# An antibody Fv against a bacterial MerR-type helix-turn-helix protein

The starting design is an antibody Fv that sits on a bacterial HTH MerR-type domain-containing protein, gripping its C-terminal helix and the loop that follows.

Target sequence: MDQNNKKRLKLEDLPDLLTVREVSELLRVSPLTIKRWGKRGKLPAIRINSRGDRRYKKEAVLWLLGMQSKEE

Starting design: VH: QVQLVQSGAEVKKPGASVKVSCKGSGYTFKKATIHWVRQAPGQRLEWIGDILLGYGLTKYNQKFKGRVTLTVDISASTAYMELSSLRSEDTAVYYCARRYKGGGFGMSIWGQGTLVTVSS VL: DVVMTQSPLSLPVTPGEPASISCRSSQSVVLLIGFTNLNWYLQKPGQSPQLLIYGVSNRFSGVPDRFSGSGSGTDFTLKISRVEAEDVGVYYCMQRRLFSTTFGQGTKVEIK

The two are predicted to dock like this:
């Protein structure tokens, strides 16, 4: 069993929208950096309430990991 | 068969731009990543950038900052790479590539390459 | 930026003998989740590159079992247990991590 496979189960359990903290843990990148990526258009954020809480699409986050979700 | 077919060879003068096309066939051309890679004569493969279809997200090798633009026409199943302000050191074969099933996240489908020659 | 360094750069081999190619990264390419996007490509003379190994050790469909990949962290190896004439070409390792995608210099394998 190759090392890459044991982490795919956790990735498959990810919600369709991730919080900044979840993205930070997956990418090993600070929340501040992730927010800056959003401002620069590198990883767009979705604002979900009047407080401005951010969410990130799983597909875009997986793409940064060099992954794509389902086969076409 | 799943294929990427690229546009033909180009000869350009320094300072010009080139736009290489990459047409996909044999699969659905949405939600894929198209990678662009070049190889100057006798040199290593060099990554130019990626475009995530469907979302329109791009990544670029910083070496090309400001000179490369990746785009896609989904309805034509065609991705494009435009490189501007050409120099003689941009002479290379330019490839597009993508993943396909059975290859994990590796680039298992490659175009035939497009030779771009920049000469003064 | 992650630099990938291959060794050797030139590898003349006798048919039937083993070959081994090293690829070393300037920093770890293992993600926190344990995934390593480290791939090996073969470029035969006059051809587009072809995928041999993905995810360190997985052979792409149709790749003979004489090819194997291994390694972790910063050190990776491609082995050919018995080199055949059709194995000539330039072998590249490649890593992909976030906004960084880099190839090694290539290892040219030739029959001597």
């Amino acid at each position: 069993m190759d090392q890459n496979n044991k982490k795919r189960l956790k990735l498959e359990d990810l919600p369709d929208l991730l919080t900044v903290r979840e993205v930070s843990e997956l990418l090993r990148v600070s929340p501040l950096t992730i927010k800056r990526w959003g401002k620069r258009g590198k990883l767009p954020a979705i604002r979900i309430n009047s407080r401005g809480d951010r969410r990130y699409k799983k597909e875009a986050v997986l793409w940064l990991l060099g992954m794509q979700s389902k086969e076409e | 068969q799943v294929q990427l077919v690229q546009s033909g060879a180009e000869v350009k003068k320094p300072g010009a731009s080139v736009k290489v096309s990459c047409k996909g066939s044999g699969y659905t051309f949405k939600k894929a990543t198209i990678h662009w890679v070049r190889q100057a004569p006798g040199q290593r493969l060099e990554w130019i950038g990626d475009i995530l279809l469907g979302y329109g997200l791009t990544k670029y090798n910083q070496k090309f900052k400001g000179r490369v633009t990746l785009t896609v026409d989904i309805s034509a199943s065609t991705a494009y790479m435009e490189l501007s302000s050409l120099r003689s050191e941009d002479t290379a074969v330019y490839y597009c590539a993508r993943r396909y099933k059975g290859g994990g996240f590796g680039m298992s489908i490659w175009g035939q390459g497009t030779l771009v020659t920049v000469s003064s | 930026d992650v630099v990938m360094t291959q060794s050797p750069l030139s590898l003349p081999v006798t048919p039937g003998e083993p070959a081994s190619i090293s690829c070393r990264s300037s920093q770890s390419v293992v993600l926190l989740i344990g995934f390593t996007n480290l791939n090996w490509y073969l470029q035969k003379p006059g051809q587009s590159p072809q995928l041999l190994i993905y995810g360190v050790s997985n052979r792409f469909s149709g790749v003979p079992d004489r090819f194997s990949g291994s390694g972790s962290g910063t050190d990776f190896t491609l082995k050919i247990s018995r080199v055949e004439a059709e194995d000539v070409g330039v072998y590249y390792c490649m890593q992909r991590r976030l906004f960084s995608t880099t190839f090694g210099q290539g290892t040219k394998v030739e029959i001597k």

All structures and binding outcomes here are computed predictions, not measurements. Numbering is sequential along each chain; H: and L: mark the binder's heavy and light chains, and unprefixed residues are the target's.

H:Thr33, H:Leu52, H:Leu57 and H:Lys59 surround Trp63 on the helix, while CDR-H3 follows the loop from Gly66 to Glu71. CDR-L1 reaches Leu11, Arg28, Leu65 and Met67, and CDR-L3 covers Leu27, Trp37, Lys42 and Leu64. Each variant is compared with the parent, the best design so far.

## Trp63 and its flanks

The H:p.Asp50Thr + H:p.Leu52Pro + L:p.Phe35Leu variant is predicted to associate far less readily than the parent. In the parent, H:Leu52 rests against Trp63, H:Asp50 grazes it, and L:Phe35 meets Met67. The variant cannot be placed reliably, and no single substitution can be blamed.

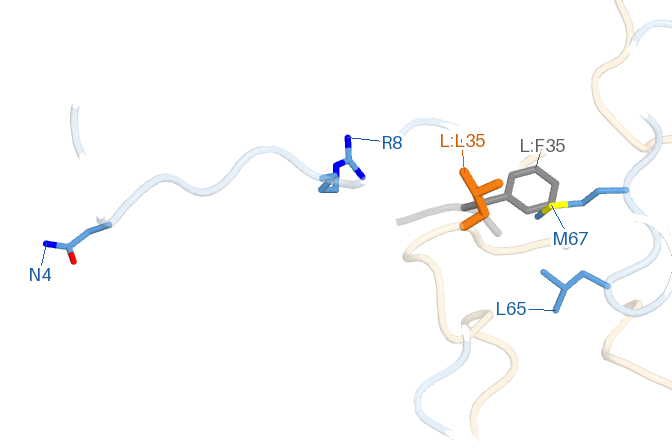
L:p.Phe35Leu, with the old side chain gray, the new one orange, and target residues Asn4, Arg8, Leu65 and Met67 blue. These views use one predicted model apiece and draw its polar contacts as dashes; some don't hold up in repeat predictions, and the text doesn't count them.

Carrying H:p.Thr33Asn, the binder forms a predicted interaction that roughly matches the parent's. Asparagine still lies against Trp63 but drops threonine's hydrogen bonds to Trp63 and Gln68, and H:Lys59 loses its bond to the Trp63 backbone. H:Asp50 gains packing and a hydrogen bond with Trp63, which may compensate. The parent stays.

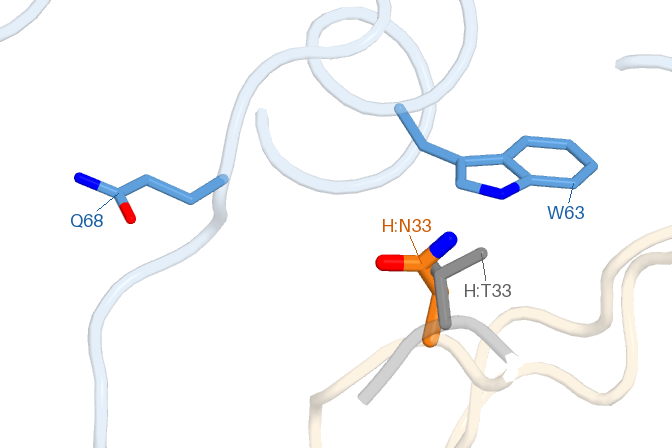
H:p.Thr33Asn beside Trp63 and Gln68.

If H:p.Leu52Pro is made alone, binding is expected to be compromised. No dependable pose emerges, but proline would shorten the hydrophobic reach toward Trp63 and could distort the CDR-H2 backbone.

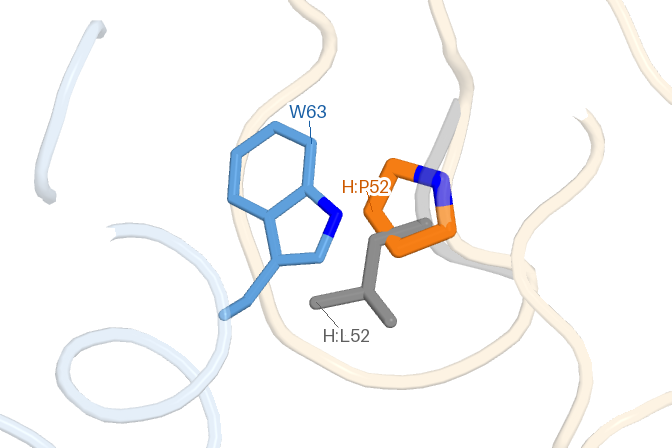
H:p.Leu52Pro near Trp63, laid onto the parent's pose.

The computed outcome of H:p.Ala32Lys + L:p.Gly34Arg + L:p.Phe99Lys for target engagement is a loss. Only L:Phe99 has substantial contacts beforehand, with Trp37, Lys42 and Leu64. A charge plausibly suits that largely nonpolar patch poorly, though the new geometry is uncertain and three charges arrive together.

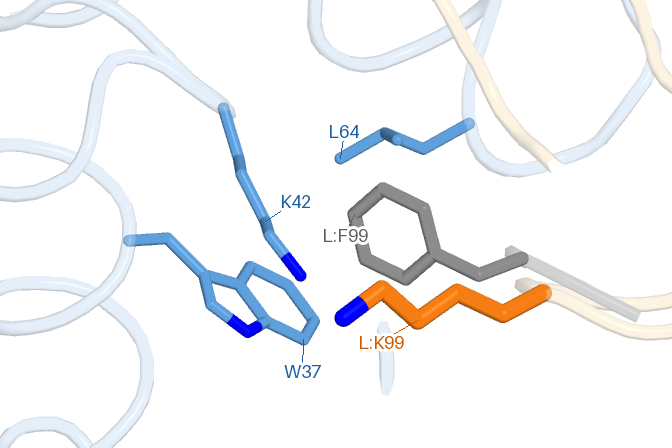
L:p.Phe99Lys with Trp37, Lys42 and Leu64.

The H:p.Tyr27Leu + H:p.Thr33Ser + L:p.Gly34Tyr variant is predicted to associate about as readily as the parent, which is retained. Serine only brushes Trp63 and Gln68, and neither other newcomer makes a steady contact. Again H:Asp50 engages Trp63 as H:Lys59 loses its hydrogen bond, suggesting that threonine's bonds are replaceable.

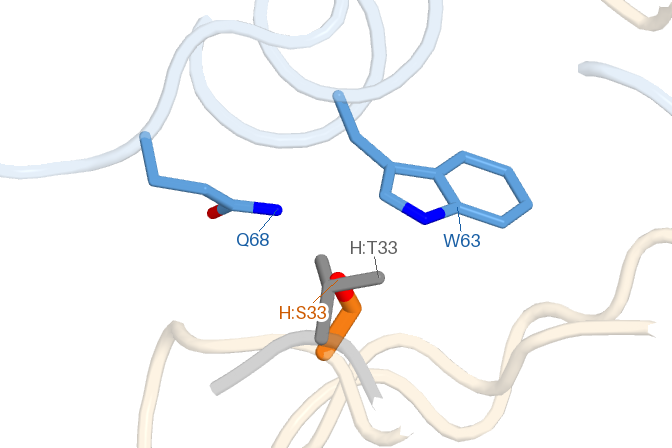
H:p.Thr33Ser beside Trp63 and Gln68.

## CDR-H2 and the light-chain surface

Carrying H:p.Leu57Gln + H:p.Thr58Ile + L:p.Leu31His, the binder forms a weaker modelled interaction. In the parent, H:Leu57 spans Pro44 and Trp63, L:Leu31 meets Leu65, and H:Thr58 skims Trp63. Making both leucines more polar may cost hydrophobic packing, but there is no trustworthy pose to check.

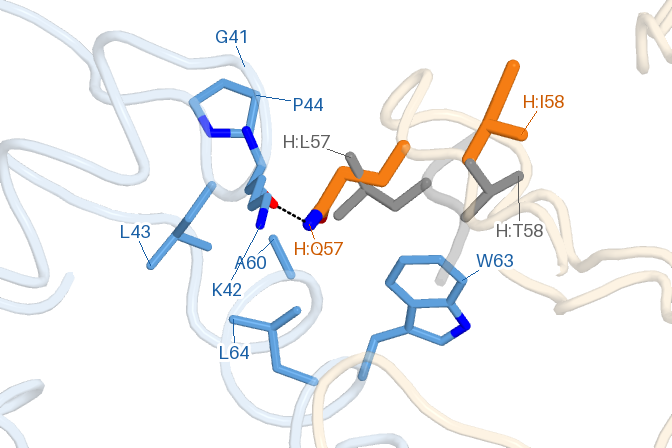
H:p.Leu57Gln + H:p.Thr58Ile near Pro44, Ala60, Trp63 and Leu64.

If H:p.Leu57Asp + H:p.Phe105Ile + L:p.Arg97Ile is introduced, predicted binding is severely compromised. The parent's H:Phe105 lies along Gly66, Met67 and Gln68, while L:Arg97 hardly reaches Leu64. The new contacts are unresolved; burying a carboxylate against Pro44 and Trp63 is one plausible penalty.

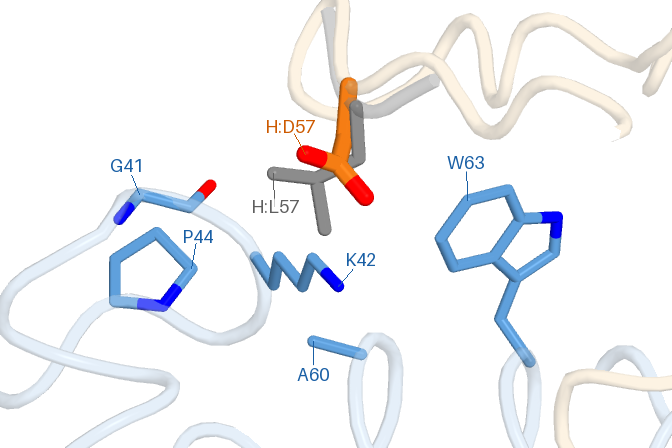
H:p.Leu57Asp laid onto the parent's pose, near Pro44, Ala60 and Trp63.

For H:p.Lys30Asn + H:p.Tyr55Lys + H:p.Arg98Tyr, the predicted outcome is a loss of engagement. Of the original residues, only H:Tyr55 steadily touches the target, at Lys57 and Glu59. Lysine might be repelled by Lys57, or the other substitutions might reshape the loops; the model is too uncertain to decide.

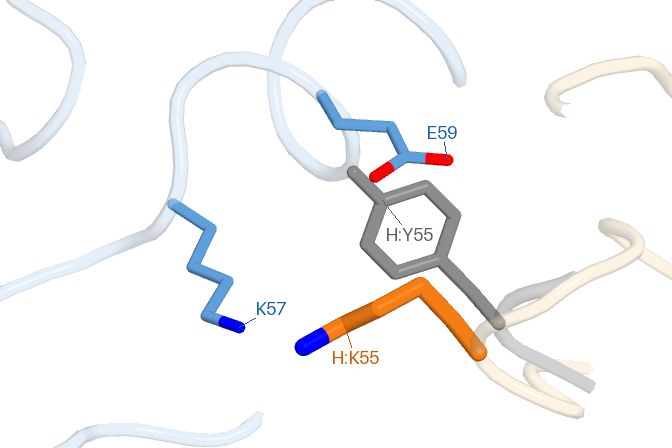
H:p.Tyr55Lys beside Lys57 and Glu59.

The H:p.Tyr27His + H:p.Thr33Met + L:p.Leu98Gln variant is expected to associate less readily. H:Tyr27 is peripheral, but L:Leu98 leans on Leu27 and shares a backbone hydrogen bond with Leu64. Glutamine may suit that hydrophobic spot poorly, and methionine may crowd Trp63, although no reliable structure confirms either.

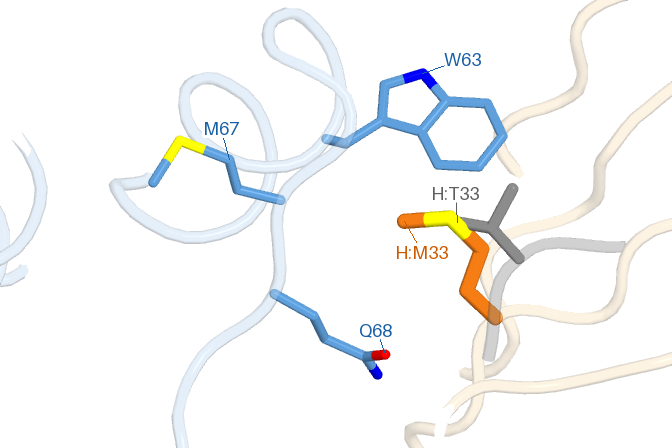
H:p.Thr33Met with Trp63, Met67 and Gln68.

Carrying L:p.Phe35Ile, the binder forms a computed interaction about equal to the parent's. Isoleucine keeps the Met67 contact, although L:Leu31 slips off Leu65, so an aromatic ring seems optional here. The substitution is not carried forward.

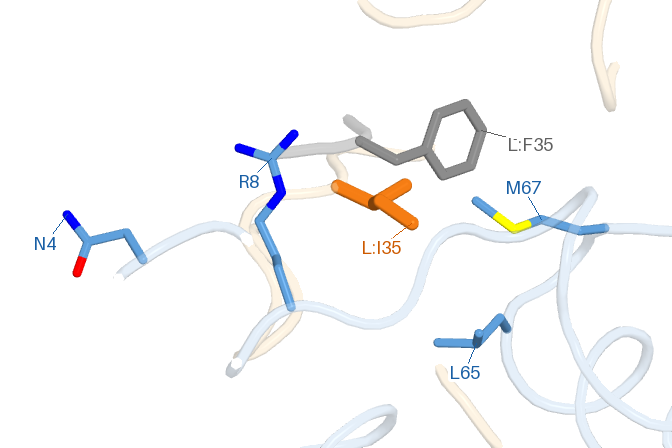
L:p.Phe35Ile with Asn4, Arg8, Leu65 and Met67.

If H:p.Leu57Ile + L:p.Asn58Arg + L:p.Phe99Leu is made, binding is predicted to suffer. L:Asn58 has no steady contact, whereas H:Leu57 fits against Pro44 and Trp63, and L:Phe99 against Trp37, Lys42 and Leu64. Both contact positions stay hydrophobic, so shape may matter too, but the pose is unsettled and the arginine could contribute.

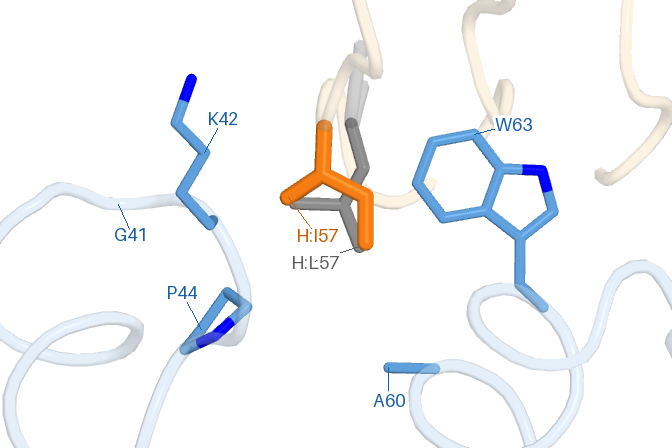
H:p.Leu57Ile near Pro44, Ala60 and Trp63.

## The target's two ends

The modelled outcome of H:p.Lys101Ser for engagement is an improvement, making this variant the parent. Lysine only grazes Glu71, whereas serine settles against it. H:Asp50 gains a hydrogen bond to Trp63, and L:Asn37 one to the Leu65 backbone, while H:Thr33 loses bonds to Trp63 and Gln68 and H:Phe105 leaves Gly66. The smaller residue perhaps lets the target's tail reseat.

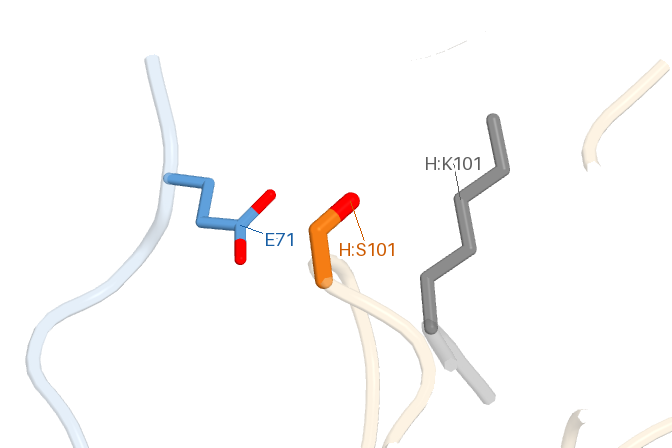
H:p.Lys101Ser beside Glu71.

The L:p.Leu32Tyr + L:p.Ile33Gly + L:p.Arg96Lys variant is predicted to associate more readily, and all three substitutions carry forward. Where leucine meets Leu26 and Arg28, tyrosine spreads across Arg8, Leu9, Glu25 and Leu26, hydrogen bonding to the Leu9 backbone and, through its own backbone, to that of Leu26. Glycine gives up only glancing contacts, lysine keeps the Gly66 contact, and L:Leu98 loses its packing with Leu64. Tyrosine's broad ring and polar tip offer a likely explanation, though its effect is not isolated.

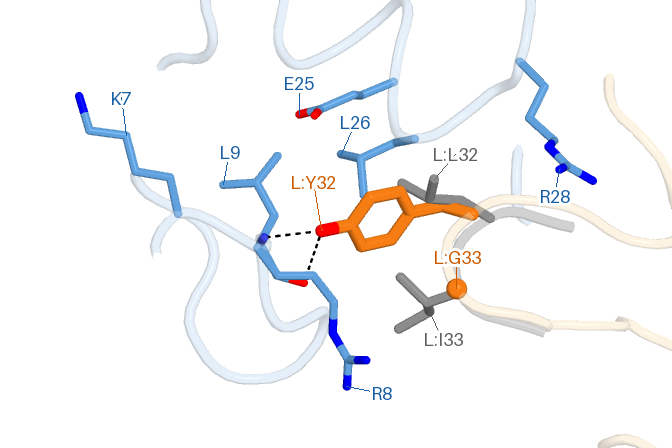
L:p.Leu32Tyr + L:p.Ile33Gly with Arg8, Leu9, Glu25, Leu26 and Arg28.

## The helices and the Gly66 loop

Carrying H:p.Leu52Ile + H:p.Leu57Met + L:p.Val30Leu, the binder forms a far weaker predicted interaction. Both parental leucines press against Trp63, while L:Val30 merely brushes Arg28. The variant has no credible pose, but such a loss from conservative changes suggests a shape-sensitive fit around the tryptophan.

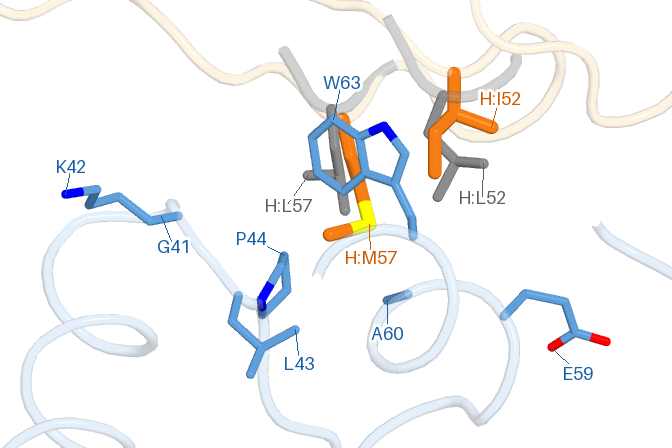
H:p.Leu52Ile + H:p.Leu57Met near Pro44, Glu59, Ala60 and Trp63.

If H:p.Asp50Glu + L:p.Tyr32Asn + L:p.Arg97Ala is introduced, binding is expected to be greatly compromised. Glutamate preserves the hydrogen bond to Trp63, and alanine, like arginine, only skims Leu64. Asparagine contacts Leu26, Leu27, Arg28 and Leu65, giving up Arg8, Leu9, Glu25 and both of tyrosine's hydrogen bonds. L:Leu98 shifts from Leu27 onto Leu64 and Leu65 and loses its backbone bond. These light-chain losses may well explain the result.

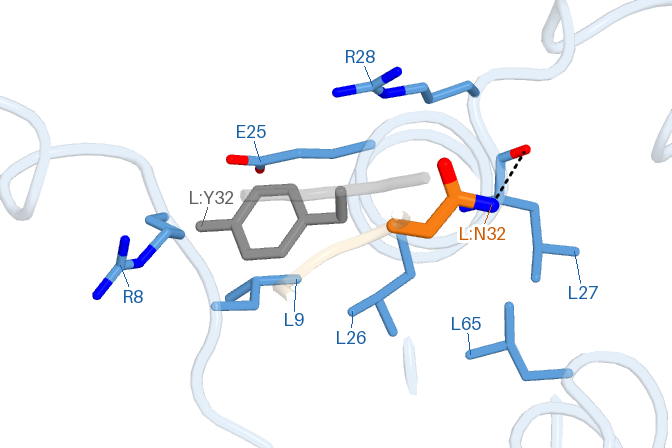
L:p.Tyr32Asn with Arg8, Leu9, Glu25, Leu26, Leu27, Arg28 and Leu65.

The computed outcome of H:p.Tyr55Leu + H:p.Phe105Gly + L:p.Lys96His is improved engagement, and this variant becomes the parent. Leucine keeps Lys57 and trades Glu59 for the nonpolar Ala60. Glycine exchanges packing against Met67 for a backbone hydrogen bond with Gly66. Histidine bonds to the backbones of Leu64 and Gly66, where lysine simply rests on Gly66. H:Arg99 moves from Gln68 to Gly66 and bonds to the Trp63 backbone, while L:Phe35 and L:Leu98 lose contact with Leu65 and Trp37, respectively. Together, the substitutions appear to satisfy exposed backbone groups where the helix ends.

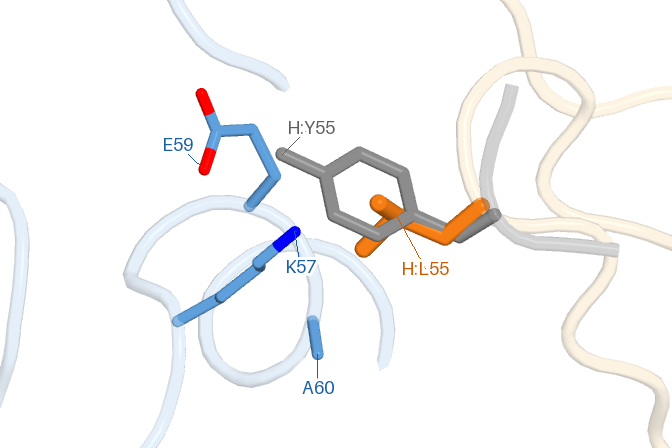
H:p.Tyr55Leu beside Lys57, Glu59 and Ala60.

The H:p.Thr28Ser + H:p.Thr33Lys + H:p.Arg98Gly variant is predicted to associate far less readily. In this parent, H:Thr28 touches Glu71 and H:Arg98 forms a salt bridge with it; both contacts disappear. Lysine still lies against Trp63, but the hydrogen bonds from H:Arg99 to Trp63 and L:His96 to Gly66 are lost. A released tail and crowding near the tryptophan could each contribute.

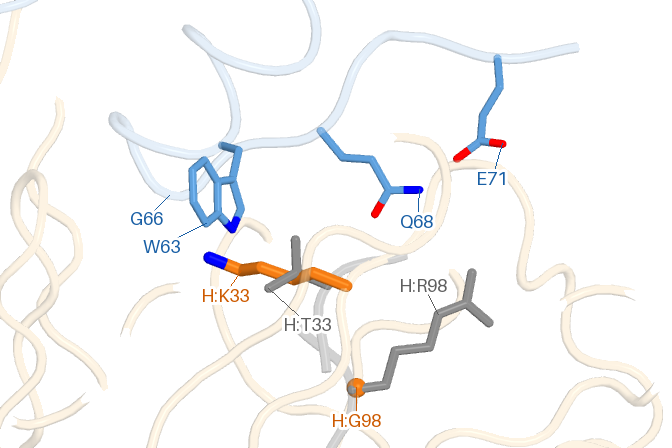
H:p.Thr33Lys + H:p.Arg98Gly with Trp63, Gly66, Gln68 and Glu71.

## The whole interface

The best design carries H:p.Tyr55Leu + H:p.Lys101Ser + H:p.Phe105Gly + L:p.Leu32Tyr + L:p.Ile33Gly + L:p.Arg96His. Its interface is confidently modelled, and its predicted binding is far better than the starting design's.

Final design: VH: QVQLVQSGAEVKKPGASVKVSCKGSGYTFKKATIHWVRQAPGQRLEWIGDILLGLGLTKYNQKFKGRVTLTVDISASTAYMELSSLRSEDTAVYYCARRYSGGGGGMSIWGQGTLVTVSS VL: DVVMTQSPLSLPVTPGEPASISCRSSQSVVLYGGFTNLNWYLQKPGQSPQLLIYGVSNRFSGVPDRFSGSGSGTDFTLKISRVEAEDVGVYYCMQHRLFSTTFGQGTKVEIK

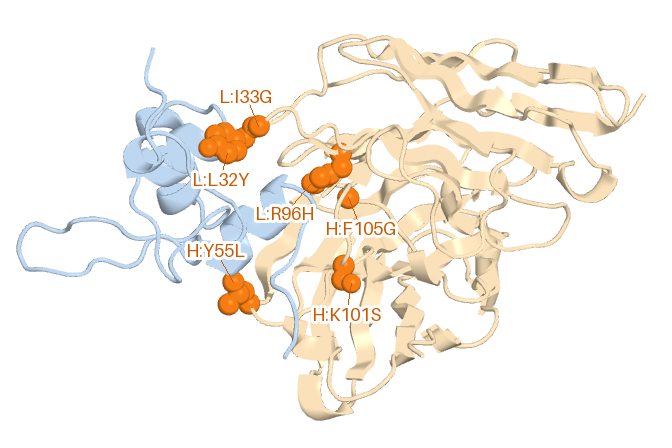
The final complex, with the target pale blue, the binder pale orange, and side chains that differ from the start as orange spheres.

The predictions favor a close hydrophobic fit around Trp63, supplied by H:Leu52 and H:Leu57, with L:Leu98 on Leu27 and aromatic L:Phe99 over Trp37 and Leu64. At the helix's end they favor small CDR-H3 residues, H:Ser101 and H:Gly105, and hydrogen bonds to the target's backbone from H:Arg99, L:Asn37 and L:His96. At the edges, L:Tyr32 reaches Leu9 and Leu26, H:Leu55 covers Ala60, and H:Arg98 pairs with Glu71.

They tolerate serine or asparagine for H:Thr33 and isoleucine for L:Phe35, at least in the starting design. They disfavor proline for H:Leu52 and, on the less certain evidence of combined substitutions, polar or charged residues at the hydrophobic contacts, long replacements for H:Thr33, and even conservative reshaping of the leucines beside Trp63.